A nanobody against a Hymenobacter STAS/SEC14 domain-containing protein

The target was a STAS/SEC14 domain-containing protein from Hymenobacter: MASSSRLDIQYRPDLDVLTVRWLDALHPSLFQDDYHTILAQARTHNTTRWLIDVRRRPHPTPEMAAWAANVWLPQVVAALVPRRARLAYLISPSREEALRASPSLQNSVKAASNPNRGYDVAIFNNEGEANTWLLAE

The starting nanobody, numbered sequentially along its chain, was: QVQLVESGGGLVQPRGSLRLSCAASGFTFSIYAMSWYRQAPGKEREMVSTITFYDGYTNYSDSVKGRFTISRDNAKNTVYLHMNSLKPEDTAVYYCNAYTPNGWPWGQGTQVTVSS

Backbone model:
């Protein structure tokens, strides 16, 4: 299933963008299922431009974040190479402020943006700017 | 510490077949996606095929679709590339790769030469 009351996944054919929005709290037992559903939709539409709206998603536990970074994201790379996935994370103002106040979080974002990982990640607090970045050549 | 060792390359005639193997050690093979890349003289390294671990989803470059098959054996920590209907343009050094969070470790490569 592509969408639920908790997770909205839409492919925007006018933009060639996969838009993923969490609509309420993330339960730990559903975390991996959500991520697998997202990957299946990306494969179905064969798209590398992903808007990932986490403004309503609670922060994942460190264990869930590590799984997404170390296990799930490499699956995205493998499914899409030689194309590079571009992932625009749309974050809340409170998350943005926490990011600005934490050098360790900033370093994690920089490490995730390493071009040698086969994907590009950027963080935005404005959906228009996120879409502009996703659509840039 | 991470090691990827390719083998099975050699000289083969056009329309022939080869099976490449990549033995992996130093990491938890069964939870990472694996790939084959190749590099012909004077060209950039290019993707040939990938395979995920969760559902075994496979991806192929257009140049090898229908001719090459990637597979993995998690019990043996090994990924394979079955190459059929080989052409002279398949001549290259073939590299195995693992998509780990700490980068993309590469093996030393195995030479495949398809005589013209």
């Amino acid at each position: 299933m592509a969408s639920s009351s908790r997770l909205d996944i839409q492919y925007r054919p006018d933009l060639d963008v996969l838009t993923v929005r969490w609509l309420d709290a993330l339960h730990p037992s559903l975390f991996q299922d959500d991520y697998h559903t997202i990957l299946a939709q990306a494969r179905t539409h064969n798209t590398t431009r992903w808007l990932i709206d986490v403004r309503r998603r609670p922060h994942p536990t460190p264990e869930m974040a590590a799984w997404a970074a170390n296990v799930w994201l490499p699956q995205v790379v493998a499914a899409l190479v030689p194309r590079r996935a571009r992932l625009a994370y749309l974050i809340s103002p409170s998350r943005e402020e926490a990011l600005r106040a934490s050098p360790s979080l900033q370093n994690s974002v920089k490490a995730a943006s390493n071009p040698n990982r086969g994907y590009d990640v950027a963080i935005f607090n404005n959906e228009g700017e996120a879409n502009t970045w996703l659509l840039a050549e | 510490q991470v090691q990827l060792v390719e083998s099975g390359g050699g000289l083969v005639q056009p329309r022939g077949s080869l099976r490449l193997s990549c033995a992996a050690s130093g990491f938890t093979f069964s939870i990472y996606a694996m790939s084959w890349y190749r590099q012909a003289p004077g060209k950039e390294r290019e993707m040939v095929s990938t395979i995920t671990f969760y559902d075994g989803y496979t991806n192929y470059s257009d140049s090898v679709k229908g001719r090459f098959t990637i597979s993995r054996d998690n019990a043996k920590n090994t990924v394979y590339l079955h190459m059929n209907s080989l052409k002279p343009e398949d001549t290259a050094v073939y590299y195995c790769n693992a998509y780990t969070p700490n980068g993309w470790p590469w093996g030393q490569g195995t030479q495949v030469t398809v005589s013209s």

All structures and effects on binding described here were computed rather than measured, and are best read as plausible estimates.

The first candidate carried Y99M in CDR3. The starting nanobody had no reliable placement on the target, so no contacts could be assigned to the tyrosine. Predicted binding was reduced. The methionine variant could not be placed either, which left the loss without a structural explanation. The starting design remained the parent, the best design so far.

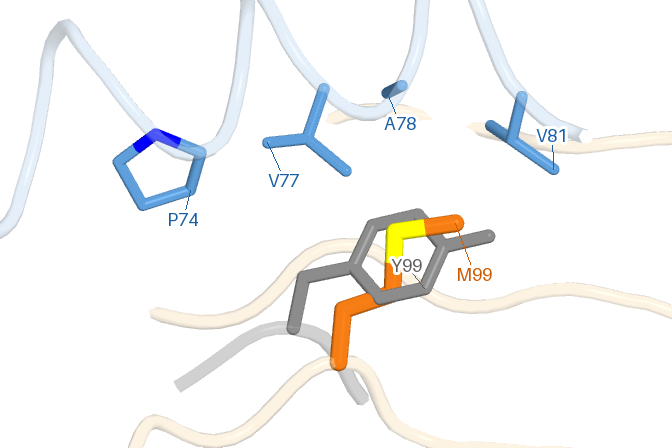
The Y99M edit near target P74, V77, A78 and V81, with the old side chain gray, the new one orange and target residues blue. The close-ups each come from a single predicted structure, whose polar contacts are dashed; only those that persist from model to model count as bonds in the text.

The edit T52L replaced a CDR2 threonine, also without assignable contacts, with leucine. Predicted binding was improved, and this candidate became the parent. The nanobody now took a defined position, with L52 lying against Q75 on a target helix. The longer, nonpolar side chain probably covered the helix surface better than threonine could.

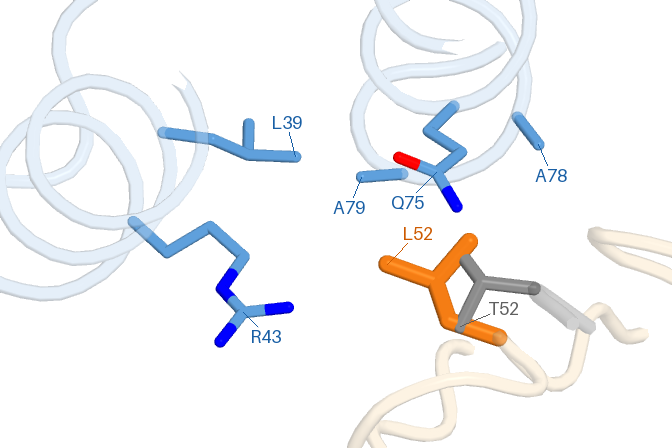
The T52L edit with target L39, R43, Q75, A78 and A79.

Y32R/L52K put positive charges in CDR1 and CDR2, where Y32 had rested on target V71 and Q75, and L52 on target Q75. The pair was expected to reduce affinity sharply. No dependable binding geometry remained. Burying charged groups is costly, and repulsion from the nearby target R43 may have added to the cost, but the effects of the two edits could not be separated.

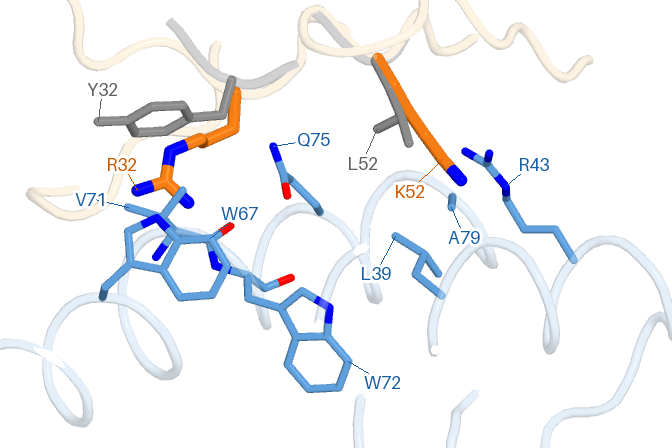
Y32R/L52K laid onto the parent's pose, with target L39, R43, W67, V71, W72, Q75 and A79.

The next candidate, N59F, changed a CDR2 asparagine that formed hydrogen bonds to the backbone of target A79 and V81, where a helix gives way to a loop. Predicted binding fell, and the placement became uncertain. A phenyl ring cannot make those bonds, so it may have left polar backbone groups without a partner.

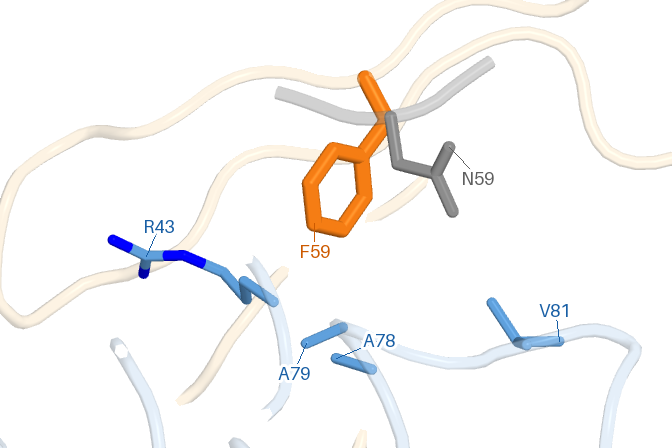
The N59F edit with target R43, A78, A79 and V81.

T50L lengthened a CDR2 side chain that sat against target A78. Predicted binding was greatly reduced, and the complex lost its defined arrangement. The same exchange had helped at binder position 52, but here there was probably too little room for leucine against the helix.

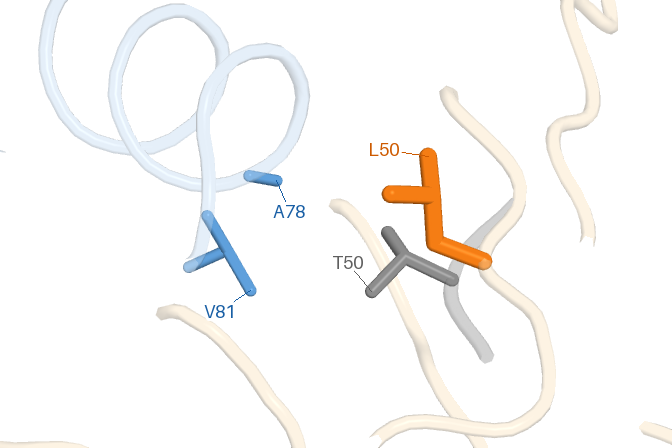
The T50L edit with target A78 and V81.

In Y32D, aspartate replaced the CDR1 tyrosine that covered target V71 and Q75. A large drop in predicted affinity followed, with no trustworthy placement. A short, charged side chain was presumably a poor substitute for an aromatic ring over the nonpolar valine.

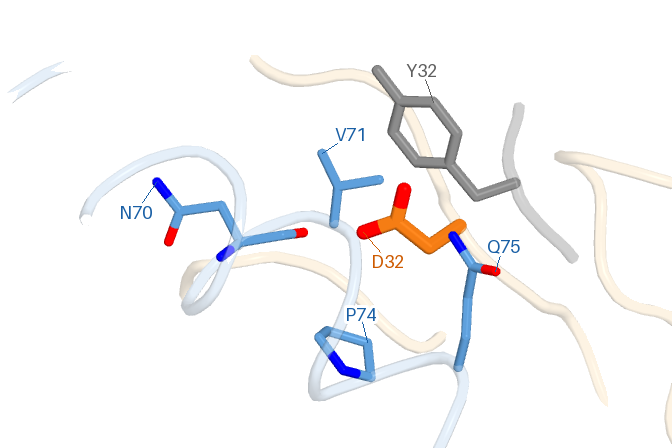
The Y32D edit with target N70, V71, P74 and Q75.

Y57W exchanged one aromatic residue for another in CDR2, where the tyrosine lay against target R43 and A79. The edit was expected to enhance affinity, and it joined T52L in the parent. Tryptophan kept the same partners, but contacts shifted elsewhere. Binder F53 came to rest on target V71 and Q75, and binder Y54 formed a hydrogen bond to target H36. Meanwhile binder Y32 left target V71 and Q75, and the binder's framework residue M47 left target V81. The gain may have come from the broader ring, from this resettling of the interface, or from both.

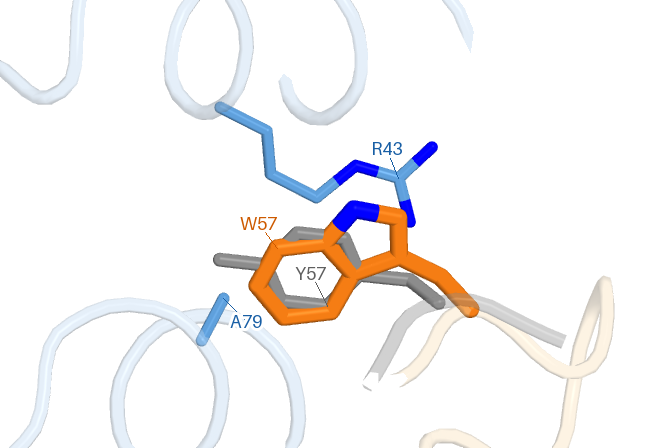
The Y57W edit with target R43 and A79.

L52I moved the branch point of the CDR2 leucine, which in the new parent contacted target R43, Q75 and A78. Predicted binding was reduced. Isoleucine only grazed those residues and target A79. The shifts that had accompanied Y57W were also undone: binder F53 and Y54 lost their new contacts, while Y32 and M47 regained their old ones. Since the two side chains are equal in size and similarly nonpolar, shape was the likely cause.

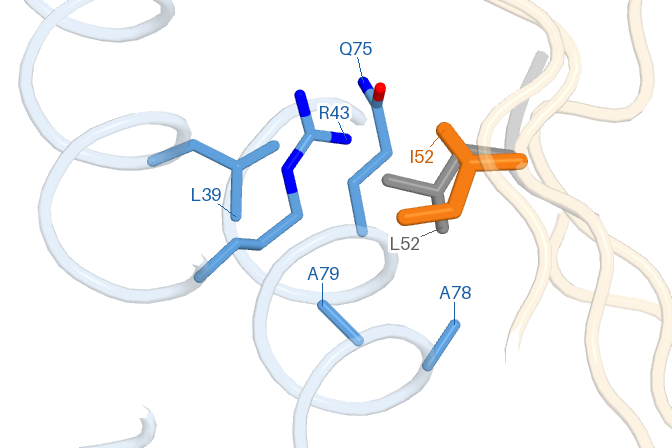
The L52I edit with target L39, R43, Q75, A78 and A79.

Y99L altered the CDR3 tyrosine, now seen to span target P74, V77, A78 and V81. This candidate was expected to bind much more weakly. Leucine reached only target V77 and A78, in the middle of that nonpolar strip, which suggested that the breadth of the ring was needed to cover the ends.

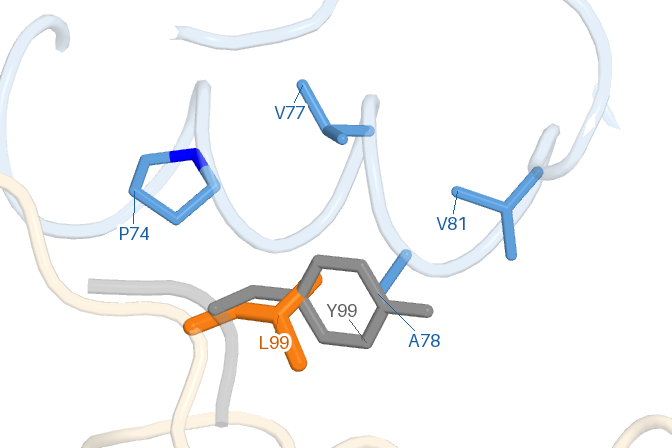
The Y99L edit with target P74, V77, A78 and V81.

I31F/L52N changed a CDR1 isoleucine that just brushed target V71, together with the CDR2 leucine seated on target R43, Q75 and A78. Predicted binding fell steeply, and no reliable complex emerged. A polar amide may have been ill suited to the leucine's site, although the added bulk at binder position 31 could also have contributed.

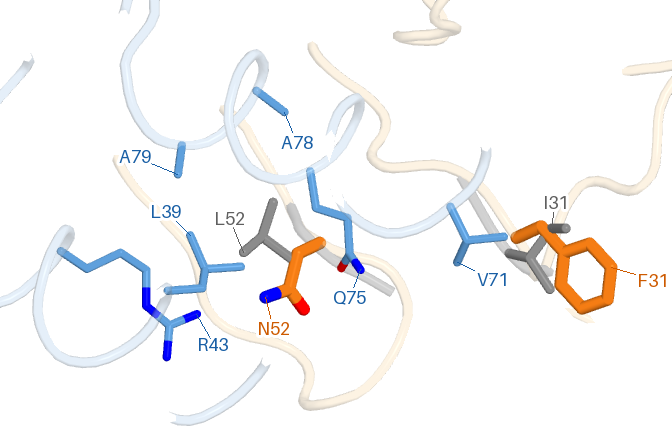
I31F/L52N laid onto the parent's pose, with target L39, R43, V71, Q75, A78 and A79.

F53Y/Y99M combined edits in CDR2 and CDR3. Binder F53 had lain on target V71 and Q75, with a hydrogen bond from its backbone to the latter, and Y99 had covered target P74, V77, A78 and V81. Predicted binding was greatly reduced. Binder Y53 kept the phenylalanine's contacts, whereas M99 retained only target A78 and V81. Binder I31 also settled against target V71, and Y54 lost its bond to target H36. The thinner coverage at position 99 seemed the likelier cause, in keeping with the earlier single edits there, but F53Y was not examined alone.

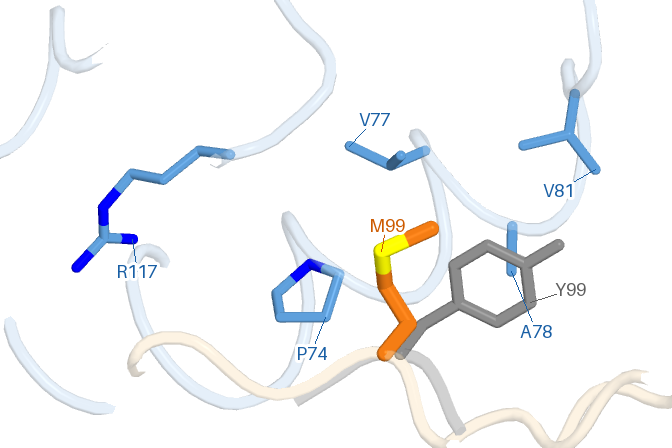
The Y99M edit with target P74, V77, A78, V81 and R117.

L52F placed an aromatic ring where the CDR2 leucine met target R43, Q75 and A78. It was expected to reduce affinity substantially, and the nanobody could no longer be positioned with confidence. The ring was probably too large or too rigid. Taken with the isoleucine result, this pointed to a site that selected for shape as well as nonpolar character.

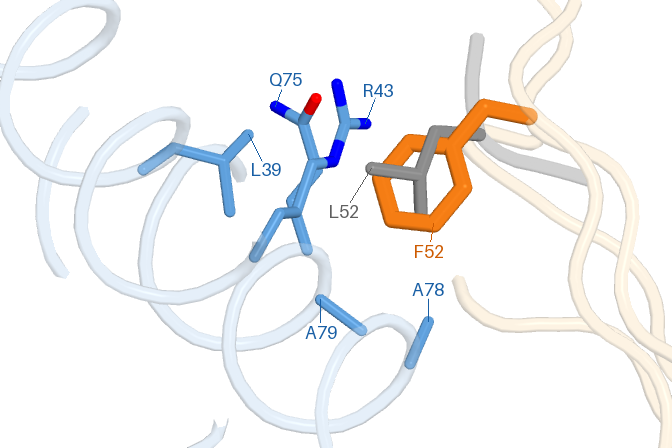
The L52F edit with target L39, R43, Q75, A78 and A79.

With F53R, arginine replaced the CDR2 ring that lay over target V71 and Q75. Predicted binding was reduced. The hydrogen bond from this residue's backbone to target Q75 survived, but the packing did not. The backbone of binder I31 gained a bond to the same glutamine, while that of Y54 lost one. Uncovering target V71 plausibly accounted for the decline.

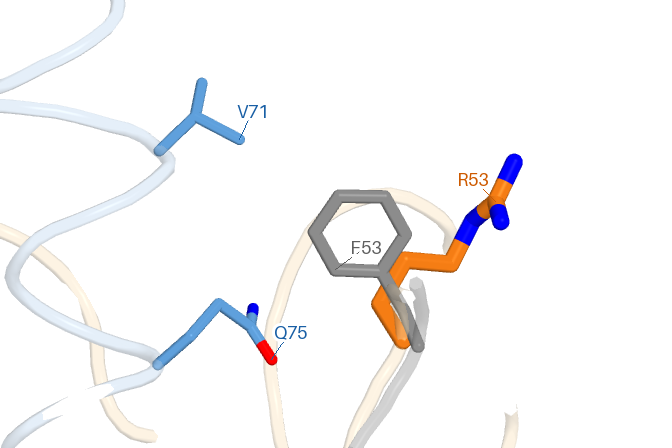
The F53R edit with target V71 and Q75.

N59R/W104Y changed the CDR2 asparagine, which had no lasting target contact in this parent, and a CDR3 tryptophan that rested on target V77 and V81. Predicted binding was improved, and both edits were carried forward. Binder R59 formed hydrogen bonds to the backbone of target A79 and V81. Binder Y104 lay against target V77 and R117 and bonded to the backbone of R117. In addition, binder T50 gained a hydrogen bond to the backbone of target A78, and L52 reached target A79. The arginine's length and the tyrosine's hydroxyl probably gave access to these backbone groups, though neither edit could be credited alone.

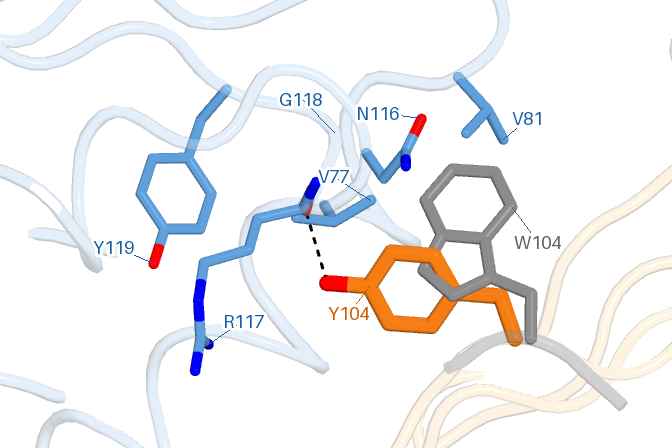
The W104Y edit with target V77, V81, N116, R117, G118 and Y119.

Y99A put a methyl group in place of the CDR3 side chain spanning target P74, V77, A78 and V81. The predicted loss of affinity was large. Alanine touched only target P74. Binder T50 also lost its bond to target A78, and L52 its contacts with target A78 and A79, suggesting that the tyrosine helped to seat CDR2 as well as covering its own patch.

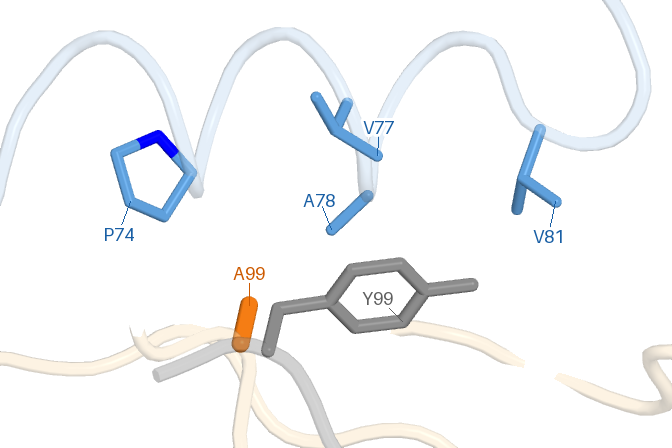
The Y99A edit with target P74, V77, A78 and V81.

The best design overall carried T52L/Y57W/N59R/W104Y. Its predicted binding was far better than that of the starting nanobody, and its interface was modelled with confidence.

Its sequence was: QVQLVESGGGLVQPRGSLRLSCAASGFTFSIYAMSWYRQAPGKEREMVSTILFYDGWTRYSDSVKGRFTISRDNAKNTVYLHMNSLKPEDTAVYYCNAYTPNGYPWGQGTQVTVSS

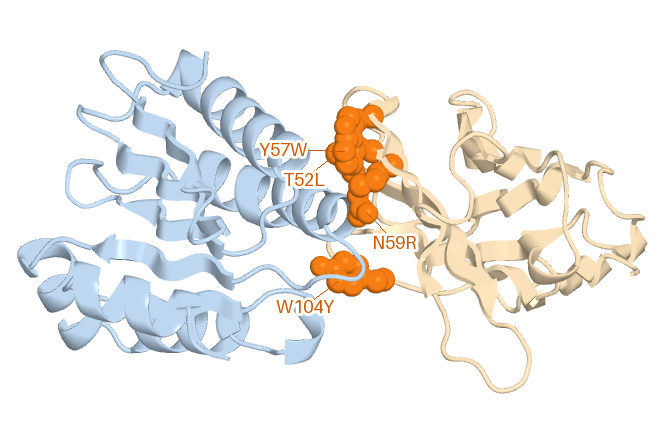
The whole final complex, with the target pale blue, the binder pale orange and the side chains that differ from the start as orange spheres.

The predictions favored a binder that covered the target's largely helical stretch from N70 to P82 with well-fitted side chains. Leucine at binder position 52 lay against target R43, Q75, A78 and A79, and was preferred to threonine, isoleucine and phenylalanine. Tyrosine at 99 spanned the target's nonpolar strip, and was preferred to methionine, leucine and alanine. Tryptophan was favored at 57. Aromatic residues also did better than charged ones at 32 and 53, which took turns covering target V71, with Y32 doing so in the final complex.

Around this core, the predictions favored polar side chains able to bond to the target backbone: a small threonine at binder position 50, and arginine at 59 together with tyrosine at 104. Further contacts came from binder residues that were never varied: M47 on target V81 and P82, Y54 on target H36 and Q75, P101 on target N70, and D55 in a salt bridge with target R43. The predictions argued against a reshaped side chain at binder position 52, loss of the ring at 99, added bulk at 50, a nonpolar ring at 59, and charge at 32 or 53.